Side-chain changes in a minibinder against an ArsR-type helix-turn-helix protein

The binder covers a surface near the C-terminus of its target, an HTH arsR-type domain-containing protein from unclassified Chloroflexota. A short helix there presents aspartates and a histidine, followed by a proline-rich loop with several nonpolar side chains. The 68-residue binder meets this surface mainly through its first two helices.

Target sequence: MNEKPETRISSMLTQIQQPARMQILLIIGESETCVCHIEAIIGMRQATISQHLMGLRKAGLVSTRRDGRHIYYRLTKPEIIKLLHHAARVVEISPDALDHFSLKPFPGCTCPQCNPDPDRKSVC

Starting binder: GASERRIRATEDTLRRLERIIRRLLRRGERAAAETAIEFLRLYREAARRMGMRRVARAAERILRRVLQ

This is the structural model for those sequences.
């Protein structure tokens, strides 16, 4: 038995309605991102960011990869970024306003794109 | 070396960020530009904390240019 298309879309939108979750998705973008990278940009406590990431993971929107002590998040459905860009157009915001969130490298971050050969013992 | 490649990649990111900010300002999208400018401030502070002086100075120069 198939769920109605509009109900399924509504369920996904409910999972990302919070601005912090939109920021997290935009920051991750199409690369792997650690929690402390997200924390440096959003300024929320790490515990709060982890709660959002847990919710997004349960919703099937992000997945994790462990590499030693590091946990990296990535989008399971990168097309959600295009959705956010289109949503920006609907509310008359240029999608360009969202382009800075995913910029990498970010100083001091151990994400693979920010530090391809990270010291396992170091910064995050 | 790898350190110089990372610094140059970071400087490239700053150039991209400046282009984003300037485009938003030219379009009159001030609130969006202010959000991107705040990202630039966070970038500068992160560079300062890491002792990446060249990157921090580059971010500071961009801040002065876009806040005129």
């Amino acid at each position: 038995m198939n769920e109605k298309p509009e109900t399924r879309i509504s369920s996904m939108l409910t999972q990302i309605q919070q601005p912090a979750r939109m920021q997290i998705l935009l920051i991750i973008g199409e690369s792997e991102t650690c929690v402390c990278h997200i924390e440096a940009i959003i300024g929320m406590r790490q515990a709060t960011i982890s709660q959002h990431l847990m919710g997004l993971r349960k919703a099937g929107l992000v997945s994790t990869r462990r590499d030693g002590r590091h946990i990296y998040y990535r989008l399971t459905k990168p097309e959600i970024i295009k959705l956010l860009h289109h949503a920006a157009r609907v509310v008359e915001i240029s999608p360009d306003a969202l382009d800075h969130f995913s910029l990498k490298p970010f100083p001091g971050c151990t994400c693979p794109q920010c530090n391809p050969d990270p010291d396992r013992k170091s910064v995050c | 070396g790898a350190s110089e490649r990372r610094i140059r990649a970071t400087e490239d990111t700053l150039r991209r960020l400046e282009r984003i900010i300037r485009r938003l300002l030219r379009r009159g999208e001030r609130a969006a530009a202010e959000t991107a400018i705040e990202f630039l401030r966070l970038y500068r502070e992160a560079a300062r904390r890491m002792g990446m002086r060249r990157v921090a100075r580059a971010a500071e120069r961009i801040l002065r240019r876009v806040l005129q």

All structures are computed, and the effect of each change is judged from a model's assessment of the interface rather than measured. Each step modifies the running best, initially the starting binder, and is compared with it. Changed positions always belong to the binder.

1. A36Y and A46I alter helix 2, where the alanines touch target His100 and the Phe106–Pro107 pair, respectively. Predicted binding is greatly reduced. Tyr36 hydrogen-bonds to the backbone of target Asp96 and His100, and Ile46 keeps the old contacts, but binder Thr13 and Ile20 lose nonpolar contacts. The combined bulk may displace helix 1.

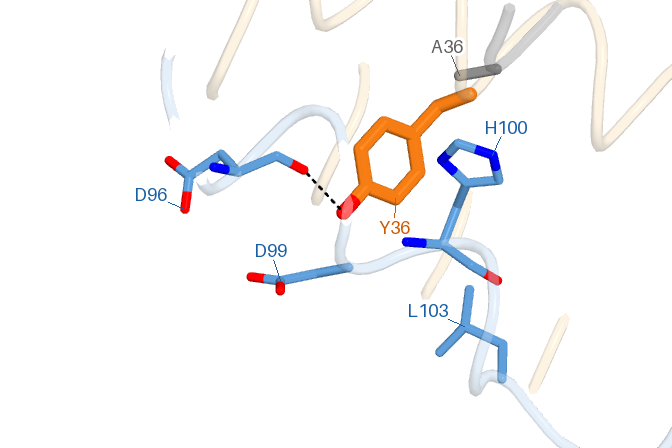
A36Y near target Asp96, Asp99, His100 and Leu103, with the old side chain gray, the new one orange and target residues blue. The close-ups each come from a single predicted structure, whose polar contacts are dashed; the discussion ignores those that don't recur across predictions.

2. L17Y replaces a helix 1 leucine resting on target Leu103. The design ranks far lower. Tyr17 reaches target His100 as well as Leu103, while binder Phe39 loses target Phe106. A large, polar-tipped ring probably disturbs a nonpolar patch that leucine fits.

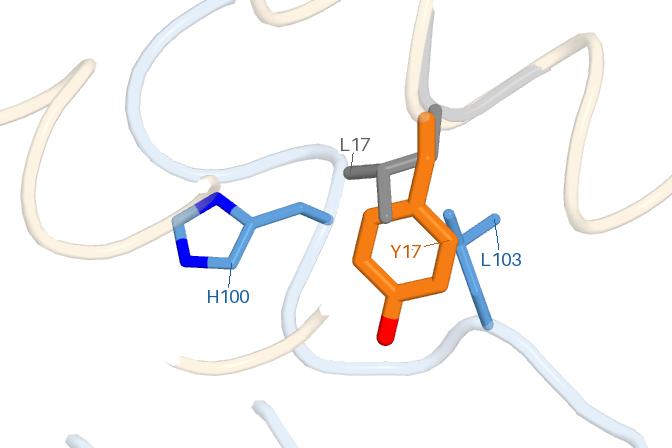
L17Y beside target His100 and Leu103.

3. A9V enlarges a helix 1 alanine lying against target Pro105. Computed binding goes down. Val9 touches the same proline, so the contacts offer little explanation, although a β-branched residue generally suits a helix less well than alanine.

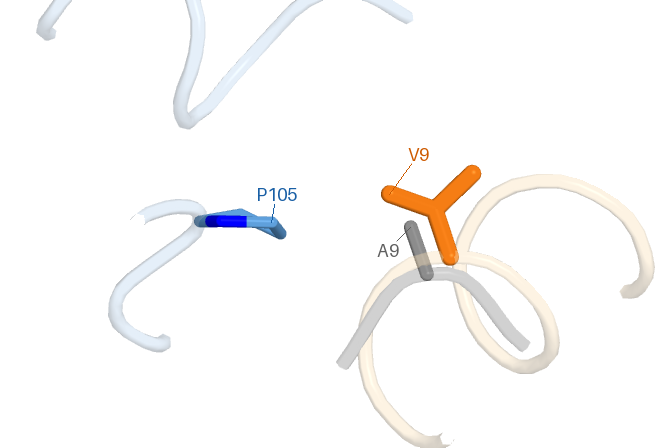
A9V beside target Pro105.

4. Y43F removes the hydroxyl from a helix 2 tyrosine that hydrogen-bonds to the target's Pro105 backbone and lies against Phe106 and Pro107. Predicted binding is essentially unchanged, and Tyr43 stays. Phe43 retains the ring contacts while binder Thr13 picks up a bond to Pro105, suggesting that the hydroxyl is dispensable.

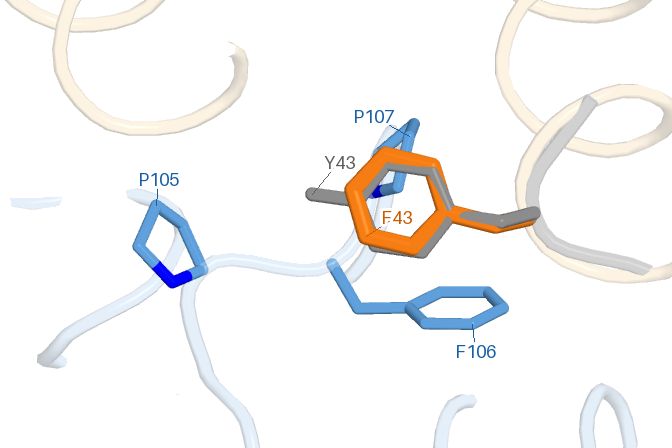
Y43F with target Pro105, Phe106 and Pro107.

5. L42F places a ring where a helix 2 leucine meets target Ile41. The design ranks about level with the running best and is not kept. Phe42 adds contact with target Phe106, but binder Arg27 and Glu29 lose their hydrogen bonds to target Ser94, perhaps cancelling the gain.

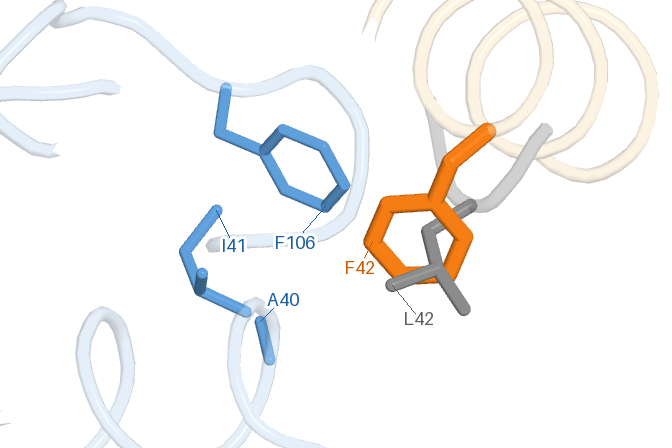
L42F with target Ala40, Ile41 and Phe106.

6. L17K and F39Y change the leucine on target Leu103 and a helix 2 phenylalanine set among target Ile41, His100 and Phe106. By the model, this design is much less likely to bind. Lys17 still touches Leu103; Tyr39 hydrogen-bonds to target Gln23 and trades Phe106 for Phe101. Either new polar group could be costly in these largely nonpolar surroundings.

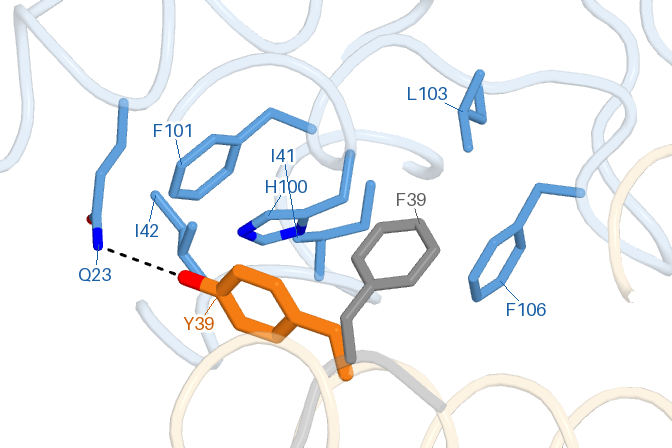
F39Y among target Gln23, Ile41, His100, Phe101 and Phe106.

7. E29K and M52I affect two binder loops: Glu29 hydrogen-bonds to the target's Ser94 backbone, and Met52 touches target Pro107. The pair ranks worse. Both new side chains only graze those partners, so weaker contact at either edge of the interface may be responsible.

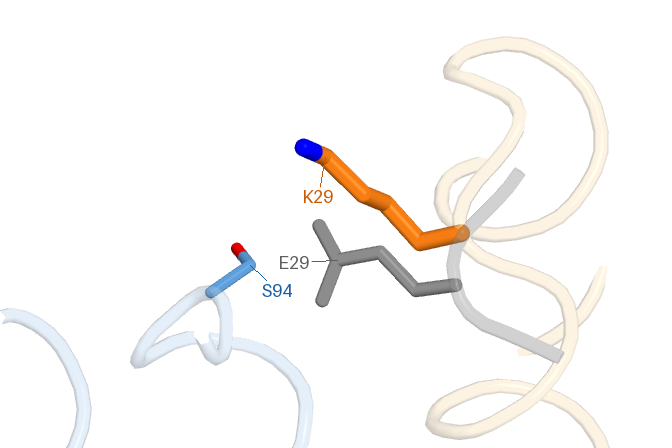
E29K near target Ser94.

8. L24F and A36G replace a helix 1 leucine against target Asp96 and Ala97, and the alanine against His100. Predicted binding is reduced. Phe24 finds no new partner, Gly36 scarcely reaches His100, and binder Glu29 loses its backbone bond to target Ser94. The ring or the missing methyl may alter how the helices seat.

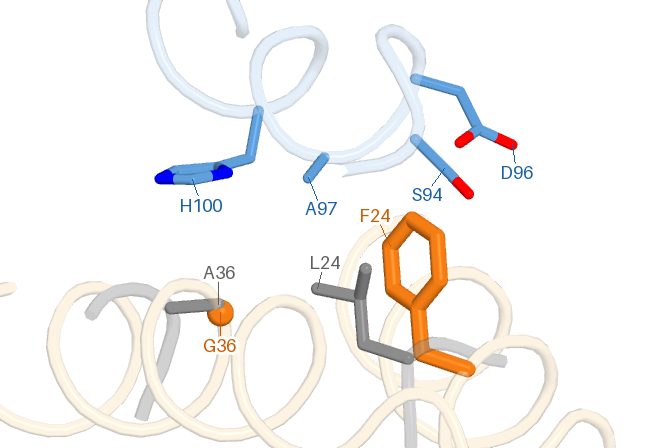
L24F and A36G with target Ser94, Asp96, Ala97 and His100.

9. L42V and M50L shorten helix 2 residues that touch target Ile41 and Gly108, respectively. Computed binding falls. Val42 shifts to target Phe106 and Leu50 to Pro107, while binder Phe39 and Ala47 lose those same partners. The shorter pair seems to fit the target's loop less well.

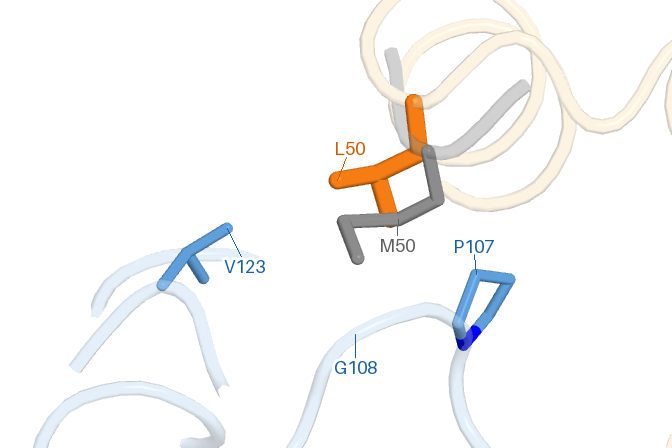
M50L with target Pro107, Gly108 and Val123.

10. T13Y replaces a helix 1 threonine that touches target Leu103 and hydrogen-bonds to the Lys104 backbone. The result ranks far worse. Tyr13 lies against both residues without making the hydrogen bond, and is probably too large for a position so near the target's main chain.

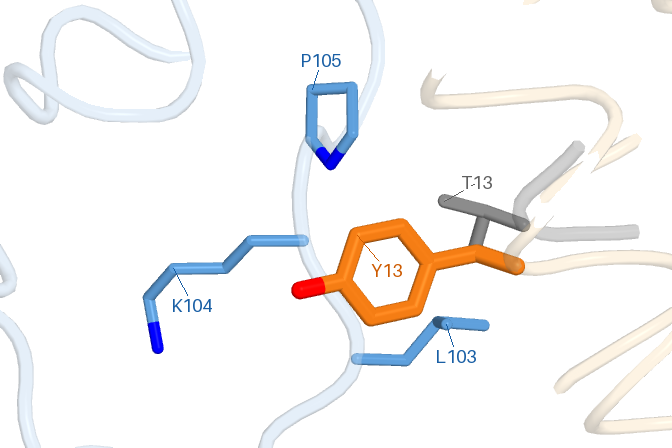
T13Y with target Leu103, Lys104 and Pro105.

11. R23I and A46L change a helix 1 arginine salt-bridged to target Asp96 and the alanine against Phe106 and Pro107. The design is less likely to bind, by the model. Ile23 touches Asp96 but cannot pair with its charge, and Leu46 extends to target Val123. The lost salt bridge, crowding at position 46, or both could account for this.

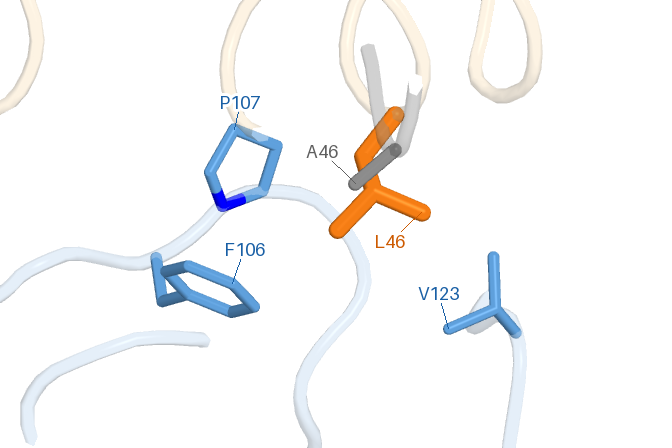
A46L with target Phe106, Pro107 and Val123.

12. R16W and R23H replace two helix 1 arginines, the first just brushing target Leu103, the second paired with Asp96. Computed binding drops sharply. Trp16 settles against Leu103 and His23 hydrogen-bonds to Asp96, but the salt bridge and the binder's hydrogen bonds to target Ser94 disappear. These polar losses may outweigh the added packing.

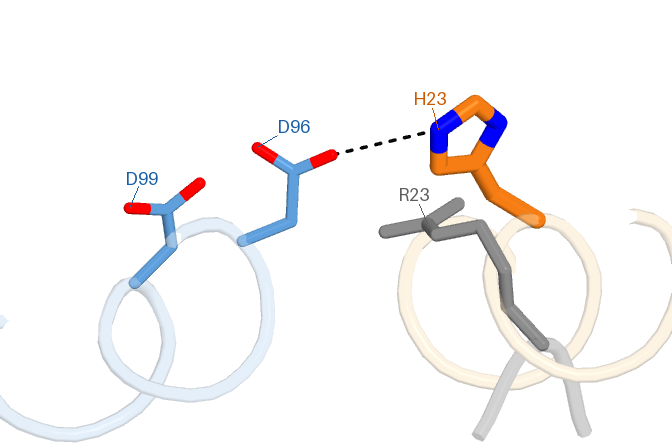
R23H near target Asp96 and Asp99.

13. Y43V shrinks the tyrosine that meets the target's Pro105 backbone, Phe106 and Pro107. The design ranks lower. Val43 still touches Phe106 and Pro107 but makes no hydrogen bond. Because phenylalanine is tolerated without that bond, the likelier cause is loss of the broad aromatic surface.

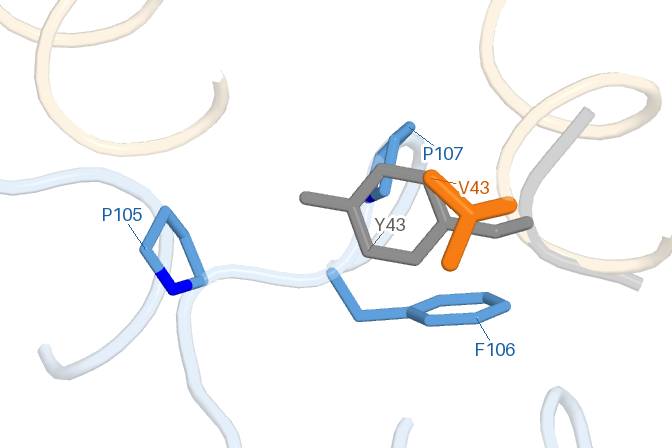
Y43V with target Pro105, Phe106 and Pro107.

14. T13W puts tryptophan in place of the threonine against target Leu103 and the Lys104 backbone. Predicted binding is greatly reduced. The model cannot place this binder reliably, so its contacts are uncertain, but the outcome agrees with step 10 in suggesting little room for a ring.

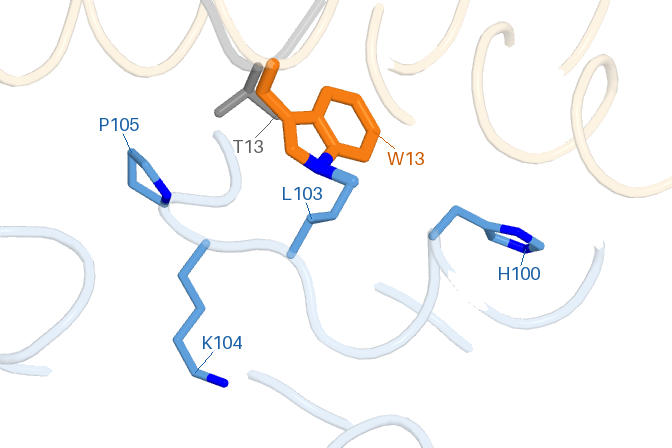
T13W with target His100, Leu103, Lys104 and Pro105.

15. F39M and L42S change helix 2 neighbours that both touch target Ile41, with Phe39 also meeting His100 and Phe106. Computed binding goes down. Met39 exchanges Phe106 for target Phe101; Ser42 leaves Ile41, touches Phe106 and hydrogen-bonds to the target's Ala40 backbone. These contacts probably do not make up for the lost nonpolar bulk.

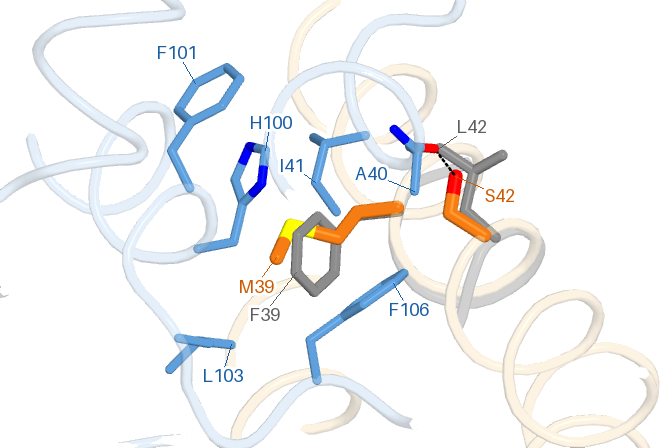
F39M and L42S with target Ala40, Ile41, His100, Phe101 and Phe106.

16. R6F and A32G replace a helix 1 arginine, which hydrogen-bonds to the target's Cys114 backbone and touches Asn115 and Pro116, and a helix 2 alanine against target Ala97. Predicted binding is improved, and this design becomes the running best. Phe6 lies against Pro105, Cys114 and Asn115, while Gly32 makes only faint contact with Ala97. Binder Thr10 now reaches Pro105 and Thr35 reaches His100. Aromatic packing against proline is a plausible reason, though neither change is tested alone.

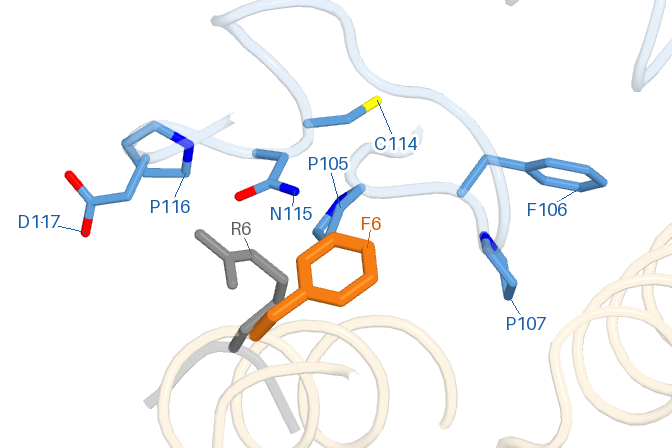
R6F with target Pro105, Cys114, Asn115 and Pro116.

17. E29D and G32S alter the loop glutamate bonded to the target's Ser94 backbone and the glycine near Ala97. The ranking holds about steady, and neither change is carried forward. Asp29 bonds to both the backbone and side chain of Ser94, and Ser32 restores contact with Ala97. These added contacts apparently contribute little.

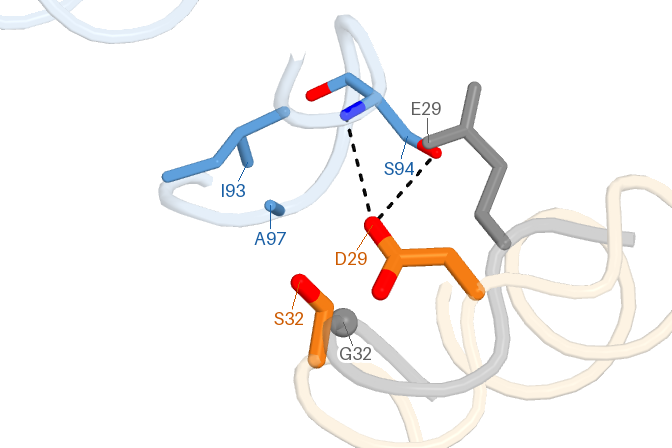
E29D and G32S with target Ile93, Ser94 and Ala97.

18. T13N and R16Y change the threonine bonded to the target's Lys104 backbone and an arginine that now rests on Leu103. The design ranks worse. Asn13 bonds to the backbone of both Lys104 and Pro105, and Tyr16 touches target Asp99 and Leu103, but binder Ile20 loses Asp99 and His100. Helix 1 may shift at the expense of existing packing.

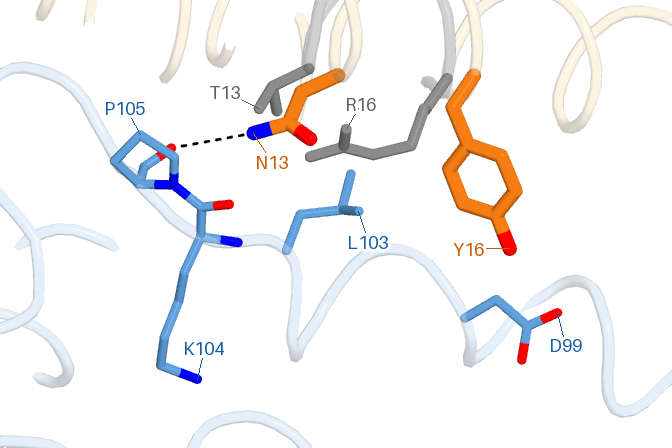
T13N and R16Y with target Asp99, Leu103, Lys104 and Pro105.

19. R27Q replaces a helix 1 arginine salt-bridged to target Asp96. By the model, the design is more likely to bind, and it becomes the running best. Gln27 hydrogen-bonds to both Ser94 and Asp96. Its shorter, neutral amide may fit this edge better, with binder Arg23 still available to pair with the acidic surface.

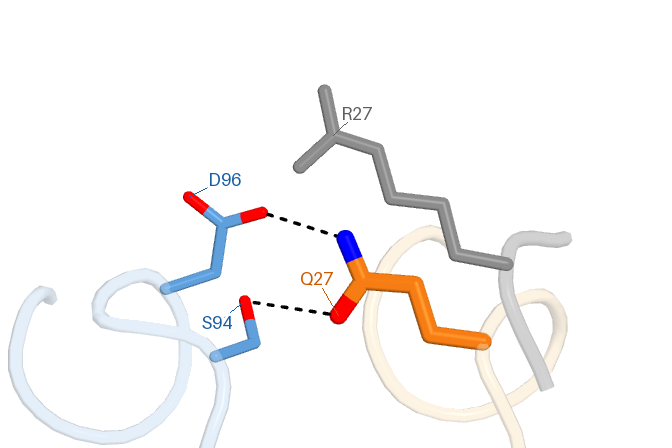
R27Q with target Ser94 and Asp96.

The best design overall carries R6F, A32G and R27Q. It ranks far higher than the start, and its interface is predicted with confidence.

Final binder: GASERFIRATEDTLRRLERIIRRLLRQGERAGAETAIEFLRLYREAARRMGMRRVARAAERILRRVLQ

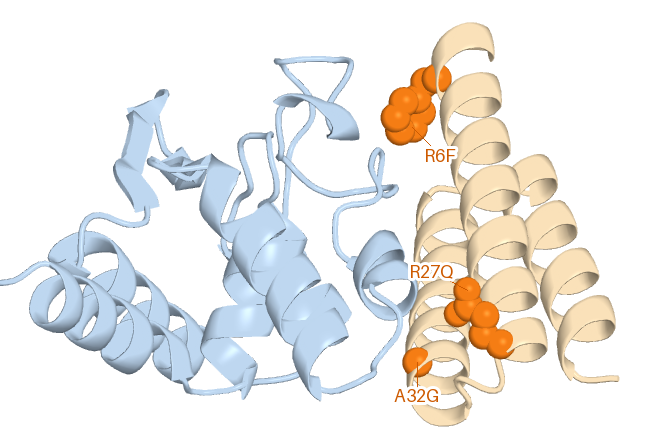
The final complex, with the target pale blue, the binder pale orange and side chains that differ from the start as orange spheres.

The predictions favor a close nonpolar fit along the target's Leu103–Pro107 stretch. On binder helix 1, this means alanine at position 9 against Pro105, compact threonine at 13 bonded to the Lys104 backbone, and leucine at 17 against Leu103. Phenylalanine at 6 is also favored, though only tested alongside Gly32. On helix 2, position 43 prefers an aromatic ring over Phe106 and Pro107, with or without a hydroxyl, and position 42 accepts leucine or phenylalanine against target Ile41. At the acidic edge, glutamine at 27 suits target Ser94 and Asp96.

Evidence from paired changes is less certain, but supports keeping binder Phe39 among target Ile41, His100 and Phe106, Arg23 against Asp96 and Asp99, an acidic residue at 29 beside Ser94, and alanines at 36 and 46. The predictions disfavor large rings at 13, tyrosine at 17 and valine at 9 or 43, as well as extra hydrogen bonds that come at the cost of existing packing.